A phenylalanine on one of the target's helices is the landmark of this site, offering a binder a broad aromatic face with a proline and a second phenylalanine nearby. The target is a four helix bundle protein from Candidatus Magasanikbacteria, possibly just one domain of it. All structures and outcomes here are model predictions, and experiments might show something different.

Target sequence: MGDKIYHSFTDLEVWQLAHELRLKVYLLSKYLPKFISNQITRSSASIGANIAEGYGRFHFQENIQYCRQARGSLEETKDHLLFIKDAQMINKISSIDHLIKICELLLPKLNGYISYLKHQKNN

Starting minibinder, 67 residues: DDDDDDDDEENVRLALKFALKAVKRLKKAIKDGDEKEAKRIANLIIRIVRLANSVRVLKRVVKALQQ

The predicted pose of the binder on its target:
Amino acid sequence: MGDKIYHSFTDLEVWQLAHELRLKVYLLSKYLPKFISNQITRSSASIGANIAEGYGRFHFQENIQYCRQARGSLEETKDHLLFIKDAQMINKISSIDHLIKICELLLPKLNGYISYLKHQKNN
Amino acid sequence: DDDDDDDDEENVRLALKFALKAVKRLKKAIKDGDEKEAKRIANLIIRIVRLANSVRVLKRVVKALQQ
Repeated sequence: MGDKIYHSFTDLEVWQLAHELRLKVYLLSKYLPKFISNQITRSSASIGANIAEGYGRFHFQENIQYCRQARGSLEETKDHLLFIKDAQMINKISSIDHLIKICELLLPKLNGYISYLKHQKNN
Repeated sequence: DDDDDDDDEENVRLALKFALKAVKRLKKAIKDGDEKEAKRIANLIIRIVRLANSVRVLKRVVKALQQ
């Protein structure tokens, strides 16, 4: 290790993927009607925000509960993407499919992180 | 706020665009006897109308369904 090591929520793979999803949803939102763009922007931002807030908590149980809220926001984001696709609101279907794929990748990683925290709490 | 009136009009216009497009898809699914697709599209229309939160959108969608 040649460099300073930072122990921050930004080192968490689950946060990094949530952040990537948030940025890509923001780019997509510019092409969406307001009645859905506001909702998907909010839900996708909440994923990383809840992961970060949980990370700042001293007790593992509090962190786990914030991660469960992040998981809820992740599933809500996927639901919005499926709705946008079904309603044919975006011409670039590959962009929507890519975001859905990120949601599908992030979910098992977030579940793994929650399991890790549960094991740390019990130890 | 009065500044939101133009945004509300655009939101209503876009909601109508996608809702009426979905009404055409629903009518085709019914004509084709595709009950699963018809149910799916009907739920899609309901969601657009609910999110639009506009009596104008609702009335126009109902009128289109009656034709």

On the binder's first helix, Asp7, Asn11, Leu14, Ala15 and Phe18 meet the target's Pro33 to Phe35, while Lys21 and Arg25 reach its Gln88. On the second, Leu44, Ile48 and Leu51 gather around target Phe83, and Arg40 and Arg47 pair with target aspartates. This design is the initial running best.

Glycine in place of both Leu44 and Leu51 scores far below the start. Leu44 had covered the target's Phe83, Asp86 and Ala87, and Leu51 had spanned its two phenylalanines. The binder now has no reliable placement, plausibly because the double mutation strips away hydrophobic surface and loosens the second helix.

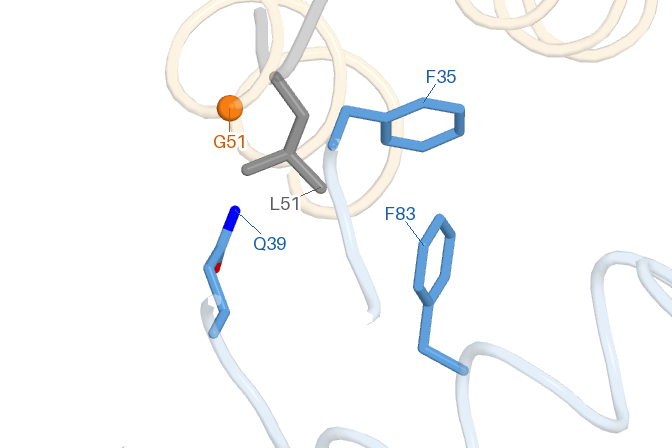
Glycine in place of Leu51, with the old side chain gray, the new residue orange and target Phe35, Gln39 and Phe83 blue. Dashes in these pictures mark polar contacts in a single prediction; some don't hold up in repeat predictions, and the text doesn't count them.

With tyrosine in place of Asn11 and leucine in place of Arg25, the design scores far below the running best. The original residues hydrogen-bonded to the target backbone at Phe35 and Asp86, respectively. Leucine's side chain cannot do that, and tyrosine has a very different reach, which may be why no convincing complex emerges.

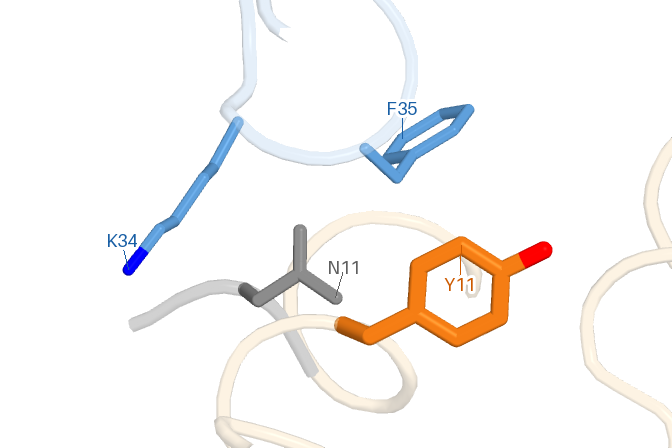
Tyrosine in place of Asn11, beside target Lys34 and Phe35.

Methionine in place of Asp7, together with histidine in place of Asn11, scores below the running best. The salt bridge from position 7 to target Lys34 disappears. His11 still rests on target Phe35 but lacks asparagine's backbone hydrogen bond, so lost polar contacts are the likely cost.

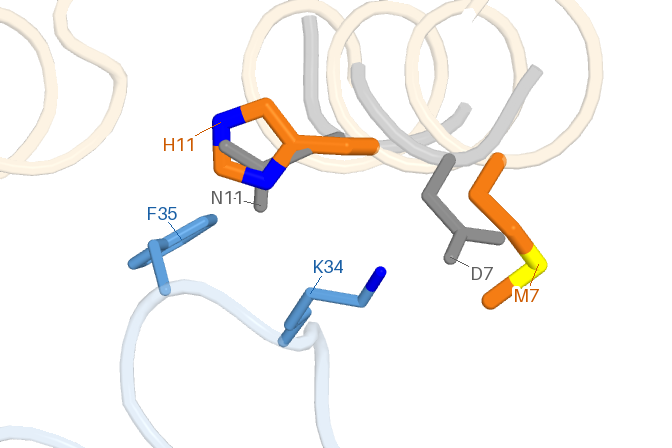
Histidine in place of Asn11 and methionine in place of Asp7, near target Lys34 and Phe35.

A design with aspartate in place of Arg40 and phenylalanine in place of Arg47 scores below the running best. The salt bridges to target Asp86 and Asp79 are gone, and the binder settles differently, with Phe47 against target Lys24, Leu27, Ser95, His98 and Leu99. Charge pairing may help locate the second helix on the acidic patch.

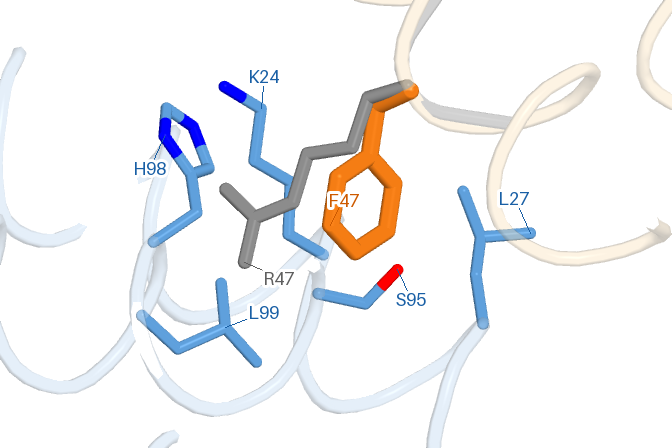
Phenylalanine in place of Arg47 among target Lys24, Leu27, His98 and Leu99, with the old binder overlaid on the new pose.

Putting isoleucine in place of Leu14 and phenylalanine in place of Ala15 gives a design that scores below the running best. Both positions keep their target partners, Pro33 and Phe35, but the binder's Asn11 loses its hydrogen bond and packing with Phe35. The added bulk may be nudging that neighbor away.

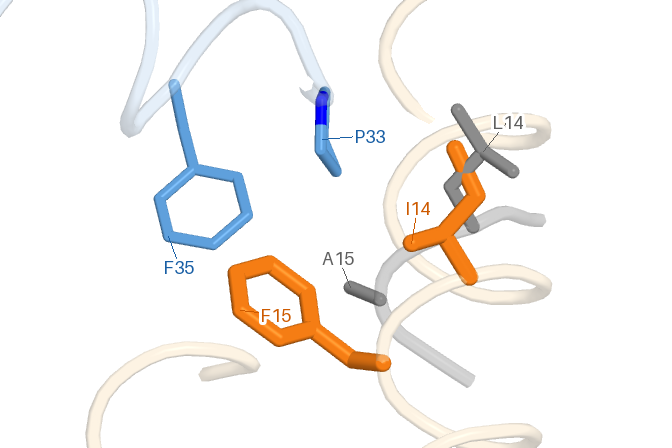
Phenylalanine in place of Ala15 and isoleucine in place of Leu14, with target Pro33 and Phe35.

Leucine in place of Phe18, paired with phenylalanine in place of Leu44, scores far below the running best. Phe18 had lain against target Pro33 and Met89, and Leu44 against the helix bearing target Phe83. After the swap the docking is uncertain, suggesting that shape matters here as well as hydrophobicity.

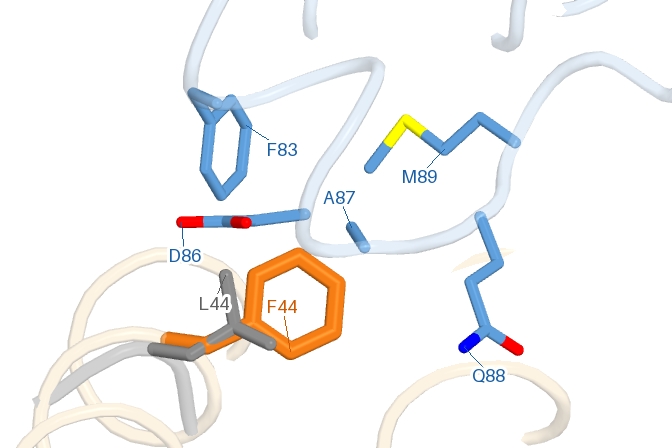
Phenylalanine in place of Leu44, overlaid on the earlier pose beside target Phe83, Asp86 and Ala87.

With histidine in place of Asp7 and lysine in place of Leu14, the result scores below the running best. His7 only grazes target Lys34, where aspartate made a salt bridge, while Lys14 retains the contact with target Pro33. Making the binder more positive near a target lysine is probably unhelpful.

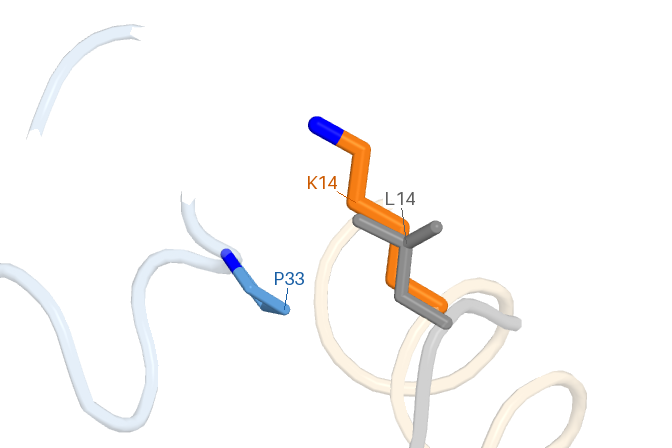
Lysine in place of Leu14, next to target Pro33.

Arginine in place of Leu14 plus methionine in place of Phe18 scores far below the running best. Arg14 keeps target Pro33 and adds a hydrogen bond to the backbone of target Tyr31. Met18 keeps target Met89 but trades Pro33 for Phe35, and binder Arg25 stops packing against target Gln88. The lost packing may outweigh the gains, though the contacts hardly explain so large a drop.

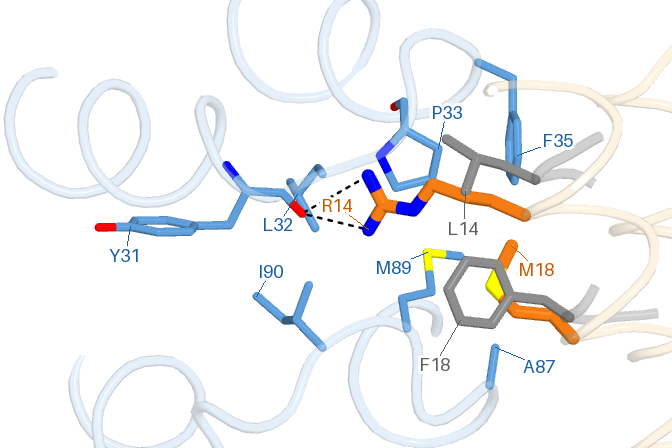
Methionine in place of Phe18 and arginine in place of Leu14, with target Tyr31, Pro33, Phe35 and Met89.

The design carrying glutamine in place of Arg40 and tyrosine in place of Leu51 scores below the running best. Tyr51 touches both target phenylalanines and adds Ile36. However, Gln40 offers nothing steady to replace the salt bridge to target Asp86, and binder Leu44 loses target Ala87.

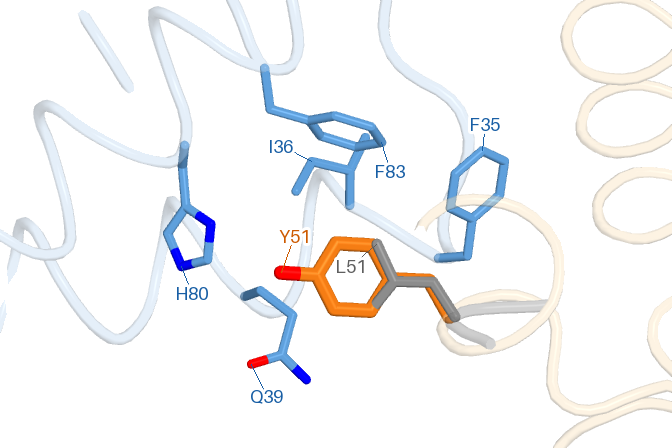
Tyrosine in place of Leu51, among target Phe35, Ile36 and Phe83.

Tyrosine in place of Arg40, combined with phenylalanine in place of Leu51, scores far below the running best. Tyr40 exchanges the salt bridge for a hydrogen bond and packing with target Asp86. Phe51 gains target Ile36 and binder Ile48 gains target Phe35, while Leu44 again loses Ala87. These contacts look reasonable and leave the size of the fall unexplained.

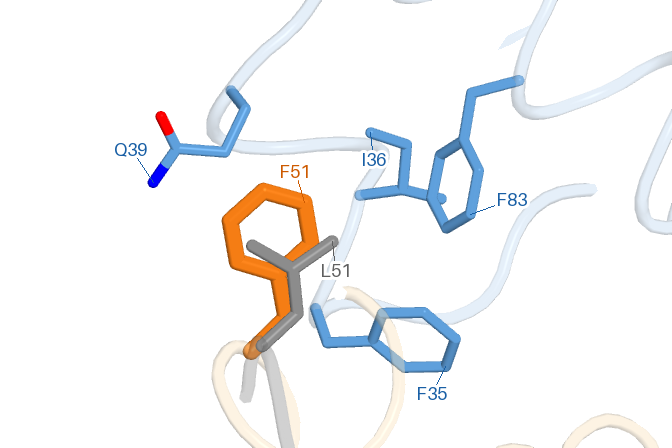
Phenylalanine in place of Leu51, among target Phe35, Ile36 and Phe83.

With methionine in place of Asn11 and tyrosine in place of Phe18, the design scores far below the running best. It cannot be placed with confidence, so the fate of the old contacts with target Pro33, Phe35 and Met89 is unclear. Methionine cannot reproduce asparagine's hydrogen bond, a possible cause, but the two mutations are not separated here.

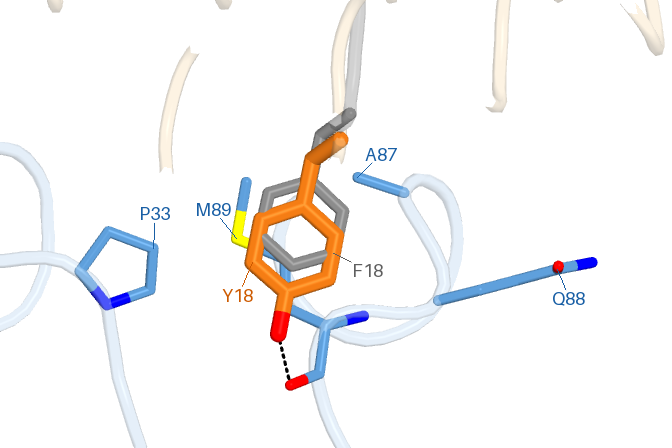
Tyrosine in place of Phe18, near target Pro33, Gln88 and Met89.

Phenylalanine in place of Arg40 and isoleucine in place of Leu51 together score below the running best. Ile51 preserves the contacts with both target phenylalanines, though binder Leu44 loses target Ala87. Phe40 leans on target Asp86 without a charge or hydrogen-bond donor, probably a poor match for a carboxylate.

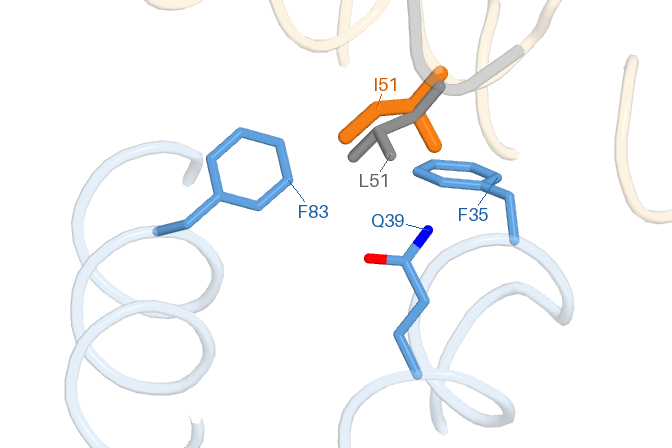
Isoleucine in place of Leu51, with target Phe35, Gln39 and Phe83.

Tyrosine in place of Phe18, along with glycine in place of Leu51, scores above the running best. Tyr18 keeps target Pro33 and Met89, adds Gln88, and hydrogen-bonds to the Met89 backbone. Gly51 only brushes target Phe35, and binder Asn11 no longer packs against that ring. The new hydrogen bond is an attractive explanation, but each mutation has already appeared in a losing pair, so context evidently matters. Both are carried forward.

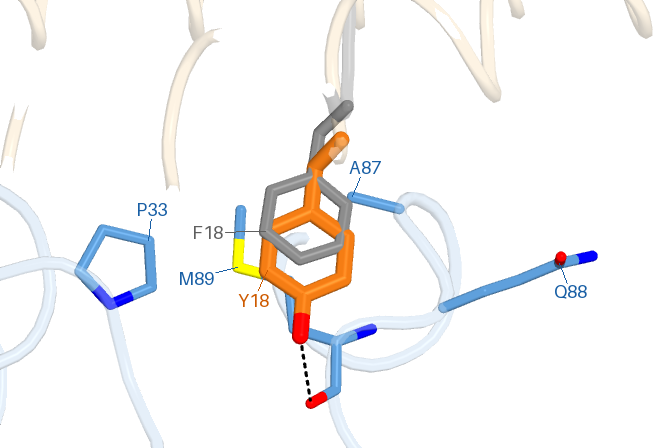
Tyrosine in place of Phe18, beside target Pro33, Ala87, Gln88 and Met89.

On that background, aspartate in place of Asn11 and threonine in place of Ala52 score above the running best. Asn11 had been bonding to the backbone of target Lys34 and Phe35; Asp11 keeps the bond and packing with Lys34, whose positive charge may suit it. Thr52, like alanine, scarcely reaches target Phe35, and binder Ala15 gains target Pro33. Both mutations stay, with the credit unresolved.

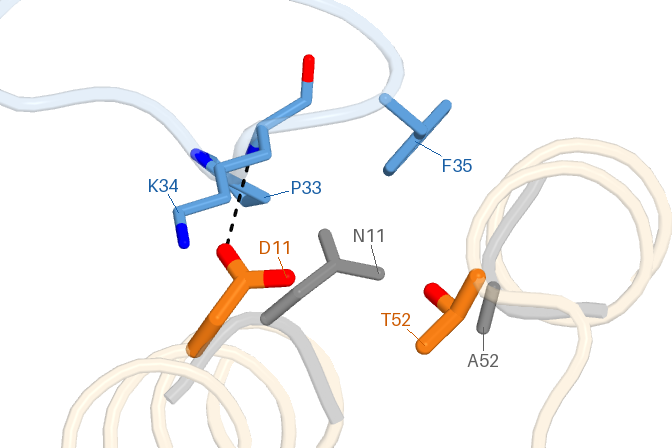
Aspartate in place of Asn11 and threonine in place of Ala52, with target Pro33, Lys34 and Phe35.

A design with tyrosine in place of Lys21 and valine in place of Leu44 scores far below the running best. Tyr21 keeps lysine's contact with target Gln88 and hydrogen-bonds to it, but binder Tyr18 loses that partner. Val44 meets target Asp86 and Ala87 yet no longer reaches Phe83. Those losses may outweigh the additions, which include binder Arg40 packing against Asp86.

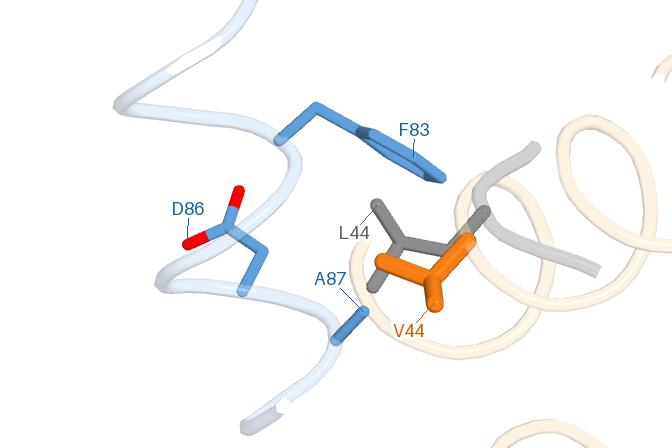
Valine in place of Leu44, near target Phe83, Asp86 and Ala87.

With glutamate in place of Asp7 and tyrosine in place of Arg40, the design scores above the running best, and both mutations are kept. Position 7 goes from a marginal touch on target Lys34 to no lasting contact. Tyr40 replaces the salt bridge to target Asp86 with a hydrogen bond and packing. It did the same in the losing design with Phe51, so any benefit seems to depend on the rest of the binder.

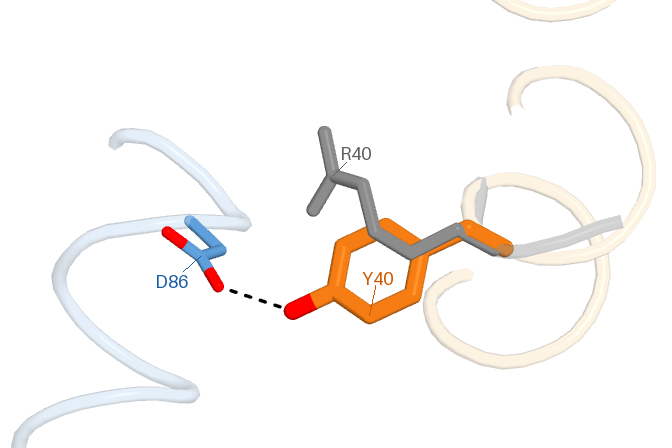
Tyrosine in place of Arg40, beside target Asp86.

Isoleucine in place of Arg47 and tryptophan in place of Thr52 score far below the running best. Arg47 had supplied a salt bridge to target Asp79, a hydrogen bond to His80 and packing against Phe83. Isoleucine can make neither polar contact, and tryptophan may crowd target Phe35, which threonine only skimmed. Either could explain why no dependable binding mode is predicted.

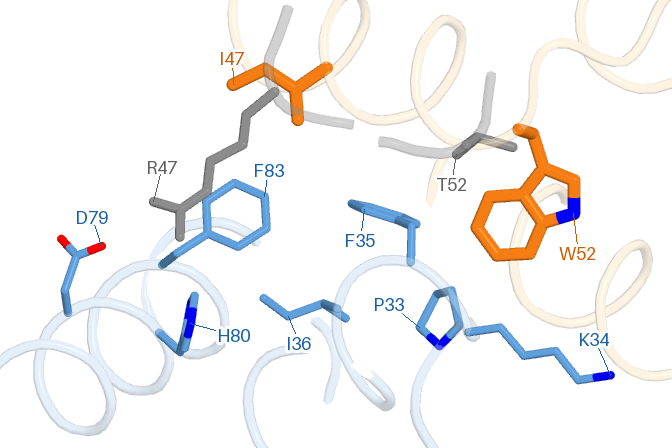
Isoleucine in place of Arg47 and tryptophan in place of Thr52, with target Phe35, Asp79, His80 and Phe83.

Serine in place of Tyr18, with glutamate in place of Arg47, scores far below the running best. The binder changes position: Ser18 has no stable partner, and Glu47 meets target Pro108 and forms a salt bridge with Lys109. Removing the ring while placing an acid opposite target Asp79 probably undermines both helices' hold on the original site.

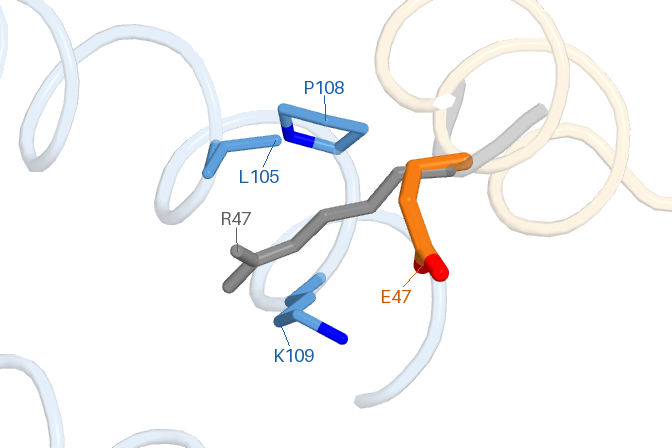
Glutamate in place of Arg47 near target Leu105, Pro108 and Lys109, with the old binder overlaid on the new pose.

The overall best design carries Glu7, Asp11, Tyr18, Tyr40, Gly51 and Thr52. It scores far above the start, and its interface is predicted with confidence.

Final sequence: DDDDDDEDEEDVRLALKYALKAVKRLKKAIKDGDEKEAKYIANLIIRIVRGTNSVRVLKRVVKALQQ

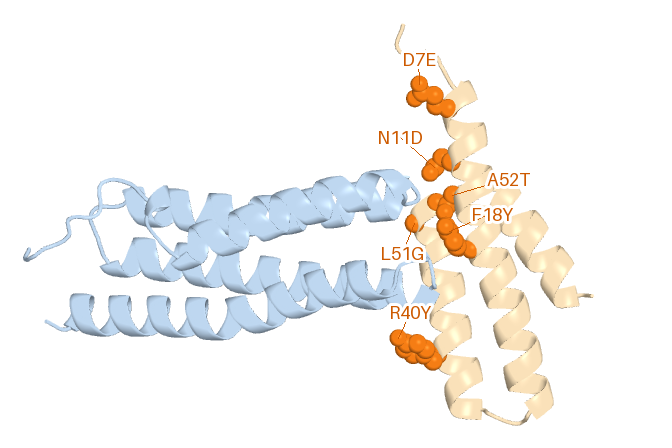
The final complex, with the target pale blue, the binder pale orange and the side chains that differ from the start as orange spheres.

Against this target, the predictions favor a well-fitted hydrophobic center bordered by polar contacts. On the binder's first helix, that means tyrosine at 18, its ring against target Pro33, Gln88 and Met89 and its hydroxyl available to the Met89 backbone. Binder Leu14 covers target Leu32 and Pro33, the acidic Asp8 and Asp11 engage target Lys34, and the long polar side chains of Lys21 and Arg25 reach target Gln88 and the Asp86 backbone.

On the second helix, the favored design keeps aliphatic Leu44 and Ile48 on target Phe83, arginine at 47 for target Asp79 and His80, and a hydrogen-bond donor at 40 for target Asp86. Position 51 needs no side chain in this setting. Since every mutation comes in a pair, the warnings are inferences, but the predictions disfavor designs that remove the ring at 18, replace Leu44 or Arg47, give up the backbone hydrogen bond from 11, or put a positive charge at 14 or an aromatic ring at 51.